# Shaping a nanobody against a Kangiella CopC domain protein

The surface covered by this nanobody lies mostly along the beta strands of a CopC domain-containing protein from Kangiella. It offers a pair of histidines, a hydrophobic stretch of isoleucine, phenylalanine and valine, and backbone groups available for hydrogen bonding. Every structure and binding effect described here was computed, and none was measured.

Target sequence: MRKTIFTVSLPSLLIIQPLIAEAEAEQSHHIFVTTNTNQVAEVCPELKAGQTLQFEFEAKNKVEFNLHYHQGENITYPIEPQKLAKLTSSFKAPIDQTYCLMWKGLDNETRVQLQYHINDYTGTE

Starting nanobody: QVQLQESGGGLVQAGGSLRLSCAASGSISSIDGMGWYRQAPGKQREFVAISSDGVTVYAGSVKGRFTISRDNAKNTVYLQMNSLEPEDTAVYYCNVQTRSKEYWGQGTQVTVSA

Predicted starting complex, target first:
Amino acid sequence: MRKTIFTVSLPSLLIIQPLIAEAEAEQSHHIFVTTNTNQVAEVCPELKAGQTLQFEFEAKNKVEFNLHYHQGENITYPIEPQKLAKLTSSFKAPIDQTYCLMWKGLDNETRVQLQYHINDYTGTE
Amino acid sequence: QVQLQESGGGLVQAGGSLRLSCAASGSISSIDGMGWYRQAPGKQREFVAISSDGVTVYAGSVKGRFTISRDNAKNTVYLQMNSLEPEDTAVYYCNVQTRSKEYWGQGTQVTVSA
Repeated sequence: MRKTIFTVSLPSLLIIQPLIAEAEAEQSHHIFVTTNTNQVAEVCPELKAGQTLQFEFEAKNKVEFNLHYHQGENITYPIEPQKLAKLTSSFKAPIDQTYCLMWKGLDNETRVQLQYHINDYTGTE
Repeated sequence: QVQLQESGGGLVQAGGSLRLSCAASGSISSIDGMGWYRQAPGKQREFVAISSDGVTVYAGSVKGRFTISRDNAKNTVYLQMNSLEPEDTAVYYCNVQTRSKEYWGQGTQVTVSA
């Protein structure tokens, strides 16, 4: 009986297709921040369990970067602190939480350019 | 070319509030981000807050006290500064970002007296 969820037509309506495979693309976010030595910048989207954070950053110089989240006083680092000038990665949230991409400058006037977007995940658990 | 007009600085006692504004004009169709940096005497210019694509980023030292907002219809960014401390004393610069370029305002002085 699930055969016919597939009714969306092309241009006469804005296309919202509720069928599983046709979720609308998430908007990409673009952020530029310039950090100095030891200055911290964070981007902290909220994710629901199963959502995927896809991101890429590029910095003029190496920065100390991590991805972390808090549960009370405990801090978990899906990406441990490391020194690099760029990274492209994807992370699937295990729980509903705020997840922080964090850069600490290692040199003055280090521009960090970030792109990220969040994809919905509806798979079974 | 983007032109920036800042306003709202001044002198305030510790614990007080100020609201900064910055209006952009000129080639504004390519603006991605709008925000604020600050420079205290003898220090390097440091990041305060940026709003880009509906996402906000704050420096750790101002998070919870400062709020950035945008009026996209007026191409104006605001910084609401609450619970001001003497350490917030600085020249505050409007920063506007396109994909590859940044534009800077002239700066507005904020002075927080003890």

Numbering runs sequentially along each chain, with no antibody scheme. At the start, the binder's CDR2 lay against target H30, I31, E42 and V43, while CDR3 met H30 and F32. The framework also took part, with binder Y37, R45 and F47 hydrogen bonding to target T34, N36 and Q39, respectively. Each candidate below was made from the best design so far and compared with it, and all mutations are in the binder.

1. V57N+E102Q was expected to be a much weaker binder. V57 in CDR2 had rested against target I31, E42 and V43, and E102 in CDR3 had grazed R111. The model could not place this candidate reliably, so its new contacts were unknown.

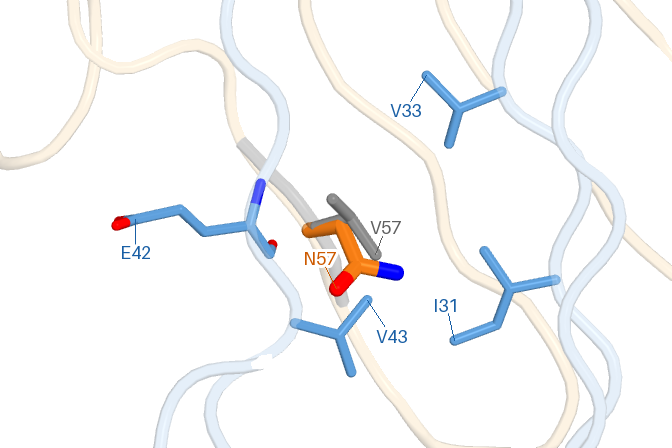
V57N, laid onto the earlier pose near target I31, V33, E42 and V43, with the old side chain gray, the new one orange and target residues blue. These views use one predicted model apiece and draw its polar contacts as dashes; the description keeps to bonds found in a majority of the models.

2. Q97I+E102T was predicted to diminish binding sharply. Q97 in CDR3 had touched target F32 and hydrogen bonded to its backbone, a bond an isoleucine side chain cannot make. That may have mattered, but no dependable pose emerged, and position 102 changed too.

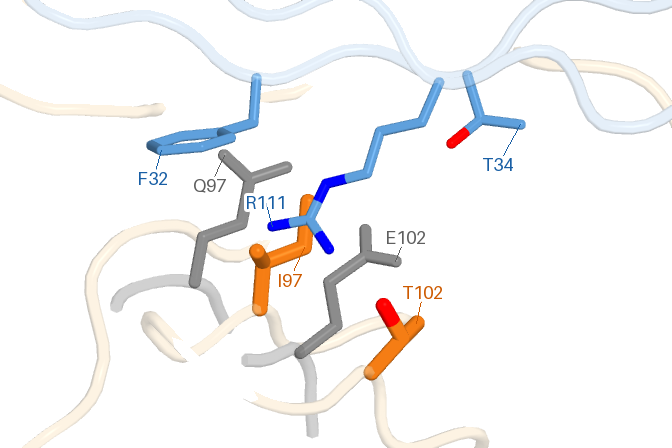
Q97I+E102T beside target F32, T34 and R111.

3. D32Y+E102Q was expected to help. In CDR1, D32 had lacked a steady partner, whereas Y32 met target F32, plausibly a good aromatic match. Q102 settled against target R111. Binder Q97 traded its bond to the F32 backbone for one to R111, and binder D53 gained a backbone hydrogen bond to target H29. Both mutations were carried forward, though their separate effects were unclear.

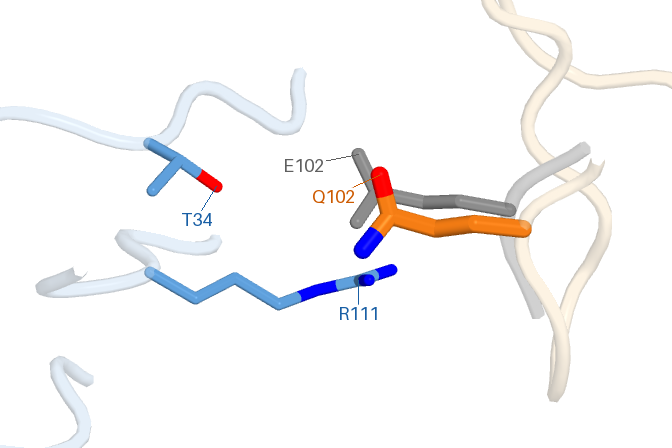
E102Q with target T34 and R111.

4. I31T+R99W was far less likely to bind, by the model. R99 in CDR3 no longer had a steady contact, while W99 reached target E58 to K60 and R111 to Q113. T31 in CDR1 only brushed target F32. Meanwhile, binder Y32 left F32 and Q97 lost its bond to R111, losses that perhaps outweighed the tryptophan's broad footprint.

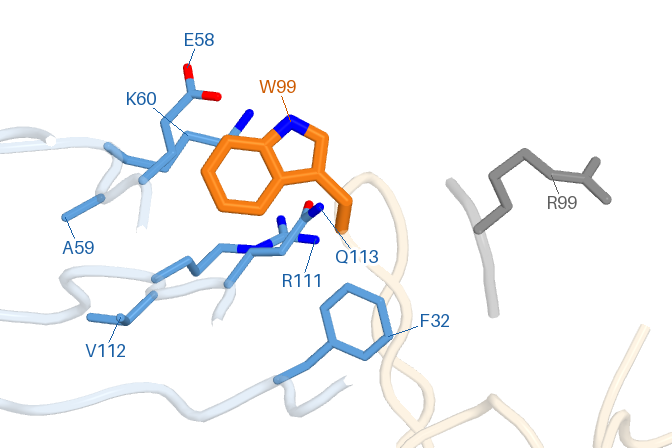
R99W among target F32, E58 to K60 and R111 to Q113, with the old binder laid onto the new pose.

5. V57N+R99W was expected to hurt badly. V57 had only skimmed target I31 and A41 to V43, and R99 had no lasting partner. With no trustworthy pose for the candidate, contacts could not explain the drop.

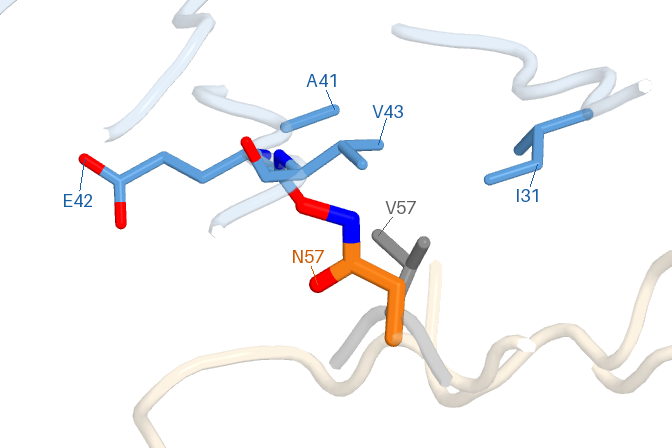
V57N near target I31, A41, E42 and V43.

6. For S52N+D53N, the prediction was a much weaker binder. Both original CDR2 residues had hydrogen bonded to the backbone of target H30, and D53 also held H29. The complex became uncertain, possibly because a larger residue at 52 and a neutral one at 53 disturbed this close polar fit.

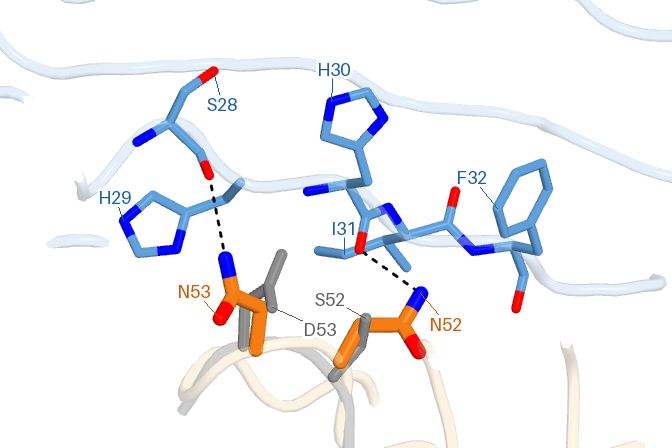
S52N+D53N along target S28 to F32.

7. S52T+A59P was predicted to diminish binding. T52 touched target H30 and I31 but lacked serine's hydrogen bond, and binder D53 lost its backbone bond to H29. P59 in CDR2, like the alanine, hardly reached target Q39. Threonine's extra methyl may have nudged the loop, although the proline could also have contributed.

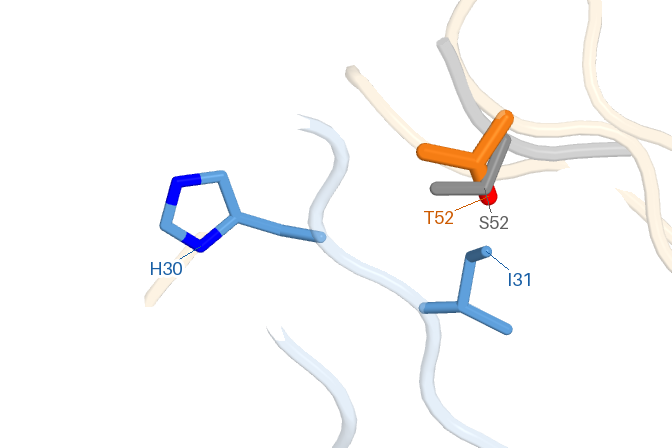
S52T next to target H30 and I31.

8. I50D+D53N made binding much less likely, by the model. I50 in CDR2 had sat at the fringe of target F32 and V33, an unpromising place for a charge, and D53 had bonded to H29 and H30. No reliable pose was available to distinguish the two effects.

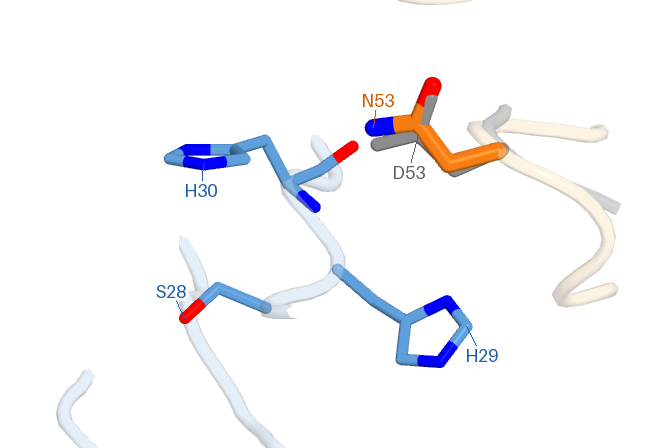
D53N beside target S28, H29 and H30.

9. S52N+Q97V was expected to hurt severely. It replaced two hydrogen-bonding residues, S52 at the target H30 backbone and Q97 at target R111. Disrupting both loops' polar contacts was a plausible cause, but the model found no convincing placement.

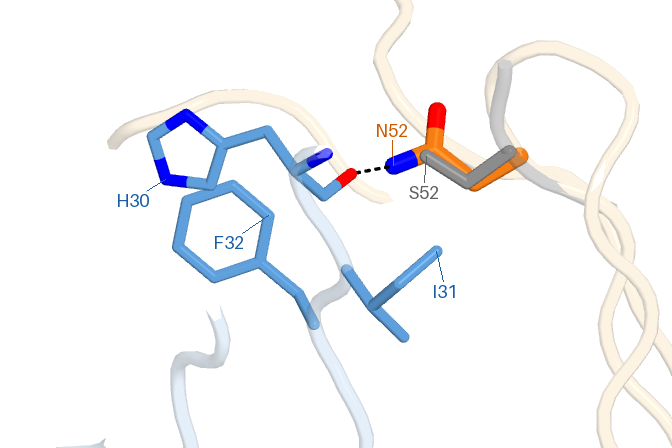
S52N with target H30, I31 and F32.

10. V55L+A59L was predicted to diminish binding greatly. In CDR2, V55 had nestled against target H29 and I31, while A59 had just grazed Q39. The bulkier leucines might have crowded the interface, though the pose was too uncertain to tell.

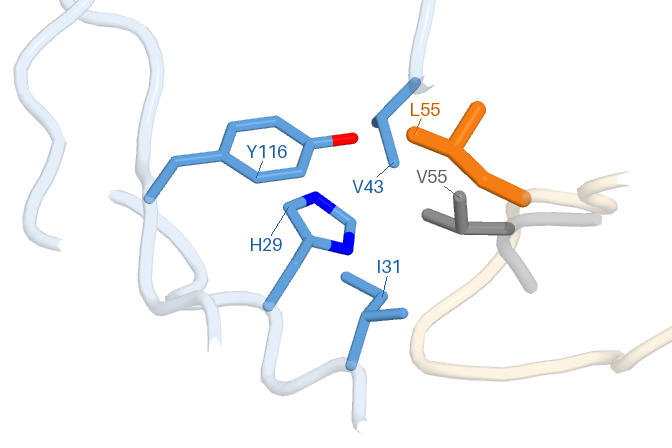
V55L, laid onto the earlier pose near target H29, I31, V43 and Y116.

11. I31T+Q97E was expected to be a stronger binder. E97 stayed against target F32 and turned the hydrogen bond with R111 into a salt bridge. Binder F47 gained contact with target T35 and V40, and binder I50 with V33. Position 31 had no steady contact before or after, so charge pairing seemed the likelier explanation, though it was not tested alone. This became the best design so far.

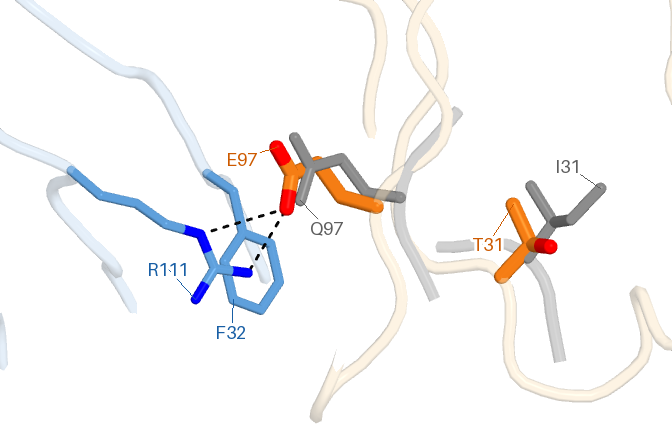
Q97E+I31T, with target F32 and R111.

12. E97F+K101R was expected to hurt considerably. F97 lay against target I31 and F32 but gave up the R111 salt bridge, and binder F47 lost T35 and V40. Position 101 in CDR3 had no stable contact either way. Hydrophobic contact apparently could not replace the charge pair.

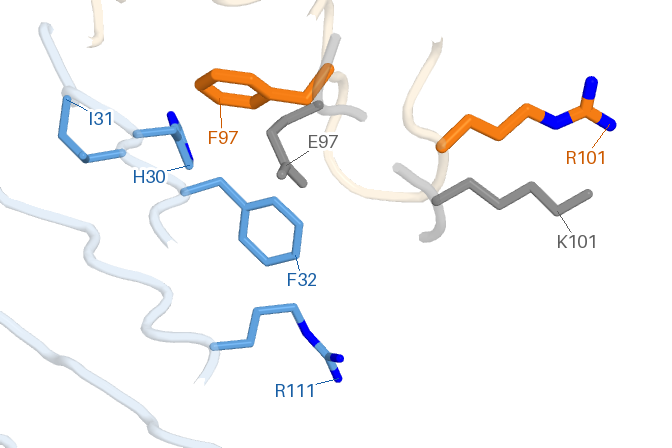
E97F+K101R, with target H30, I31, F32 and R111.

13. By the model, E97A+Q102H was far less likely to bind. Both replaced residues had engaged target R111, and alanine could neither form the salt bridge nor cover F32 as fully. This offered a possible reason, without a dependable pose to confirm it.

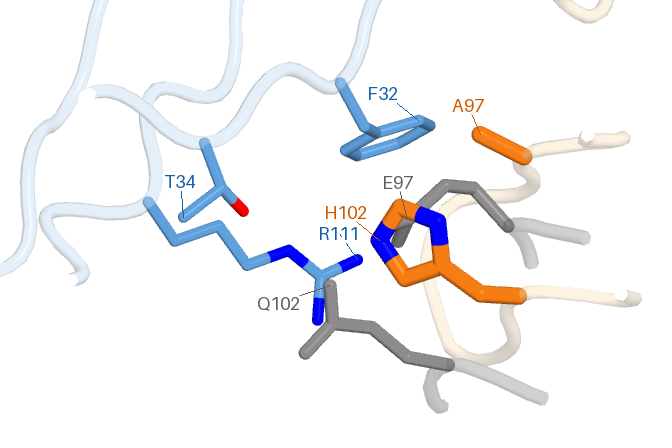
Q102H+E97A near target F32, T34 and R111.

14. S52A+R99T was predicted to diminish binding steeply. A52 lost the hydrogen bond to the target H30 backbone and barely reached I31. T99 met target F32 more closely than arginine had, and binder Y58 gained a backbone bond to E42, but binder F47 lost T35 and V40. The missing serine hydroxyl was a likely contributor.

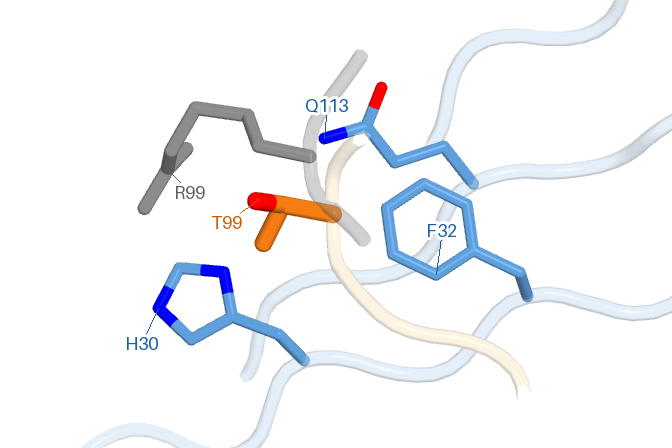
R99T beside target H30, F32 and Q113.

15. I50Y+Q102E was expected to be a far weaker binder. I50 had leaned on target V33 and Q102 on R111, and the candidate could not be placed with confidence. Tyrosine may have been too large, while an extra acid near R111 brought no evident rescue.

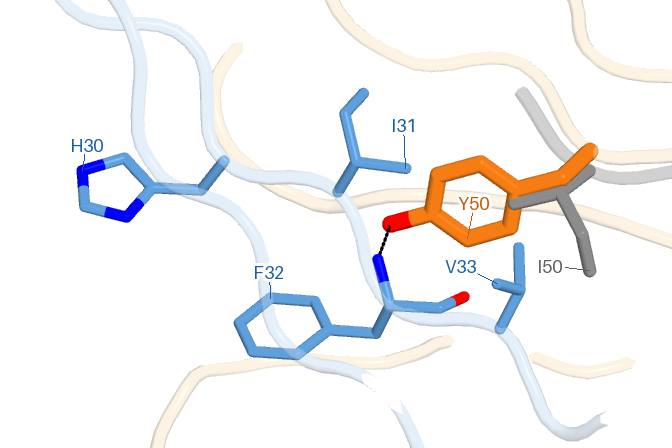
I50Y facing target H30 to V33.

16. V57N+R99W was predicted to boost binding. The pose shifted, and position 57 left target A41 to touch V33 and hydrogen bond to the T34 backbone. Where R99 had made only glancing contacts, W99 spread across target F32, E58 to K60 and R111 to Q113, with a backbone hydrogen bond to R111. Binder Y37 and R45 lost their hydrogen bonds, while F47 gained target T34 and E109. Both mutations were kept. The same pair had fared poorly in candidate 5, before I31T+Q97E, so perhaps the salt bridge helped support this new pose.

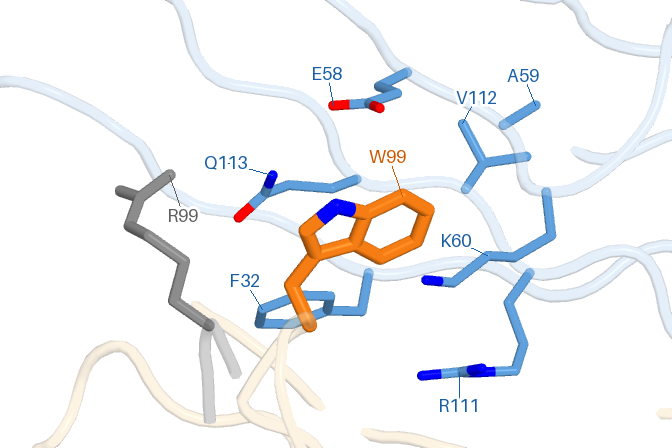
R99W with target F32, E58 to K60 and R111 to Q113, the old binder laid onto the new pose.

17. T31K+I50V was expected to hurt substantially. K31 hydrogen bonded to the target S28 backbone and touched H30, while V50 kept the isoleucine's contact with F32. However, binder W99 slid from target F32, E58 and A59 toward L114 and Q115. That displacement may have cost more than the lysine gained.

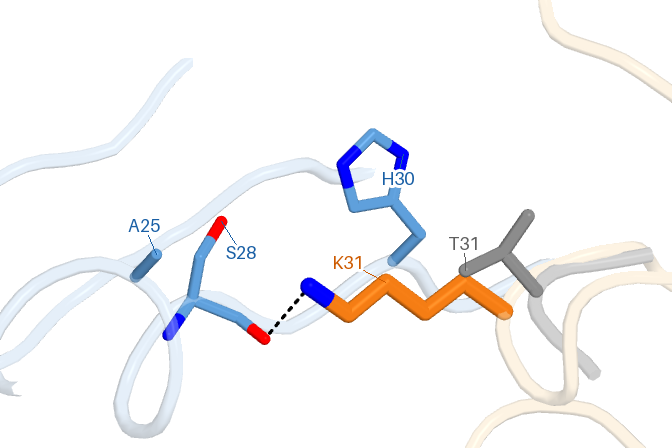
T31K near target A25, S28 and H30.

The best design overall was candidate 16, carrying I31T+D32Y+V57N+Q97E+R99W+E102Q. Its interface was modelled with confidence, and it was expected to be a much stronger binder than the starting nanobody.

Final nanobody: QVQLQESGGGLVQAGGSLRLSCAASGSISSTYGMGWYRQAPGKQREFVAISSDGVTNYAGSVKGRFTISRDNAKNTVYLQMNSLEPEDTAVYYCNVETWSKQYWGQGTQVTVSA

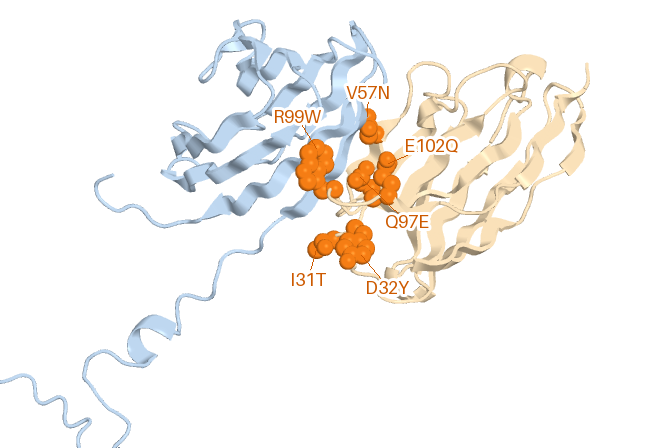
The final complex, with the target pale blue, the binder pale orange and side chains that differ from the start as orange spheres.

For this target, the predictions favor a CDR2 that follows the strand from H29 to T34. Small, polar S52, acidic D53 and amide-bearing N57 supplied hydrogen bonds to its backbone, while hydrophobic I50 and V55 covered target F32 and I31. In the framework, aromatic F47 met target T34 and E109.

In CDR3, they favor an acid at 97 to pair with target R111, a neutral glutamine at 102 alongside it, and a large aromatic at 99 spanning target F32, K60 and Q113. W99 and N57 were favored only together, in a design already carrying T31 and E97.

The predictions argue against nonpolar residues at binder position 97, replacing S52 or D53, and adding charge or bulk at 50. Because mutations came in pairs, these cautions remain inferences. They also warn against counting on a new contact that comes at the expense of those around target F32 and R111.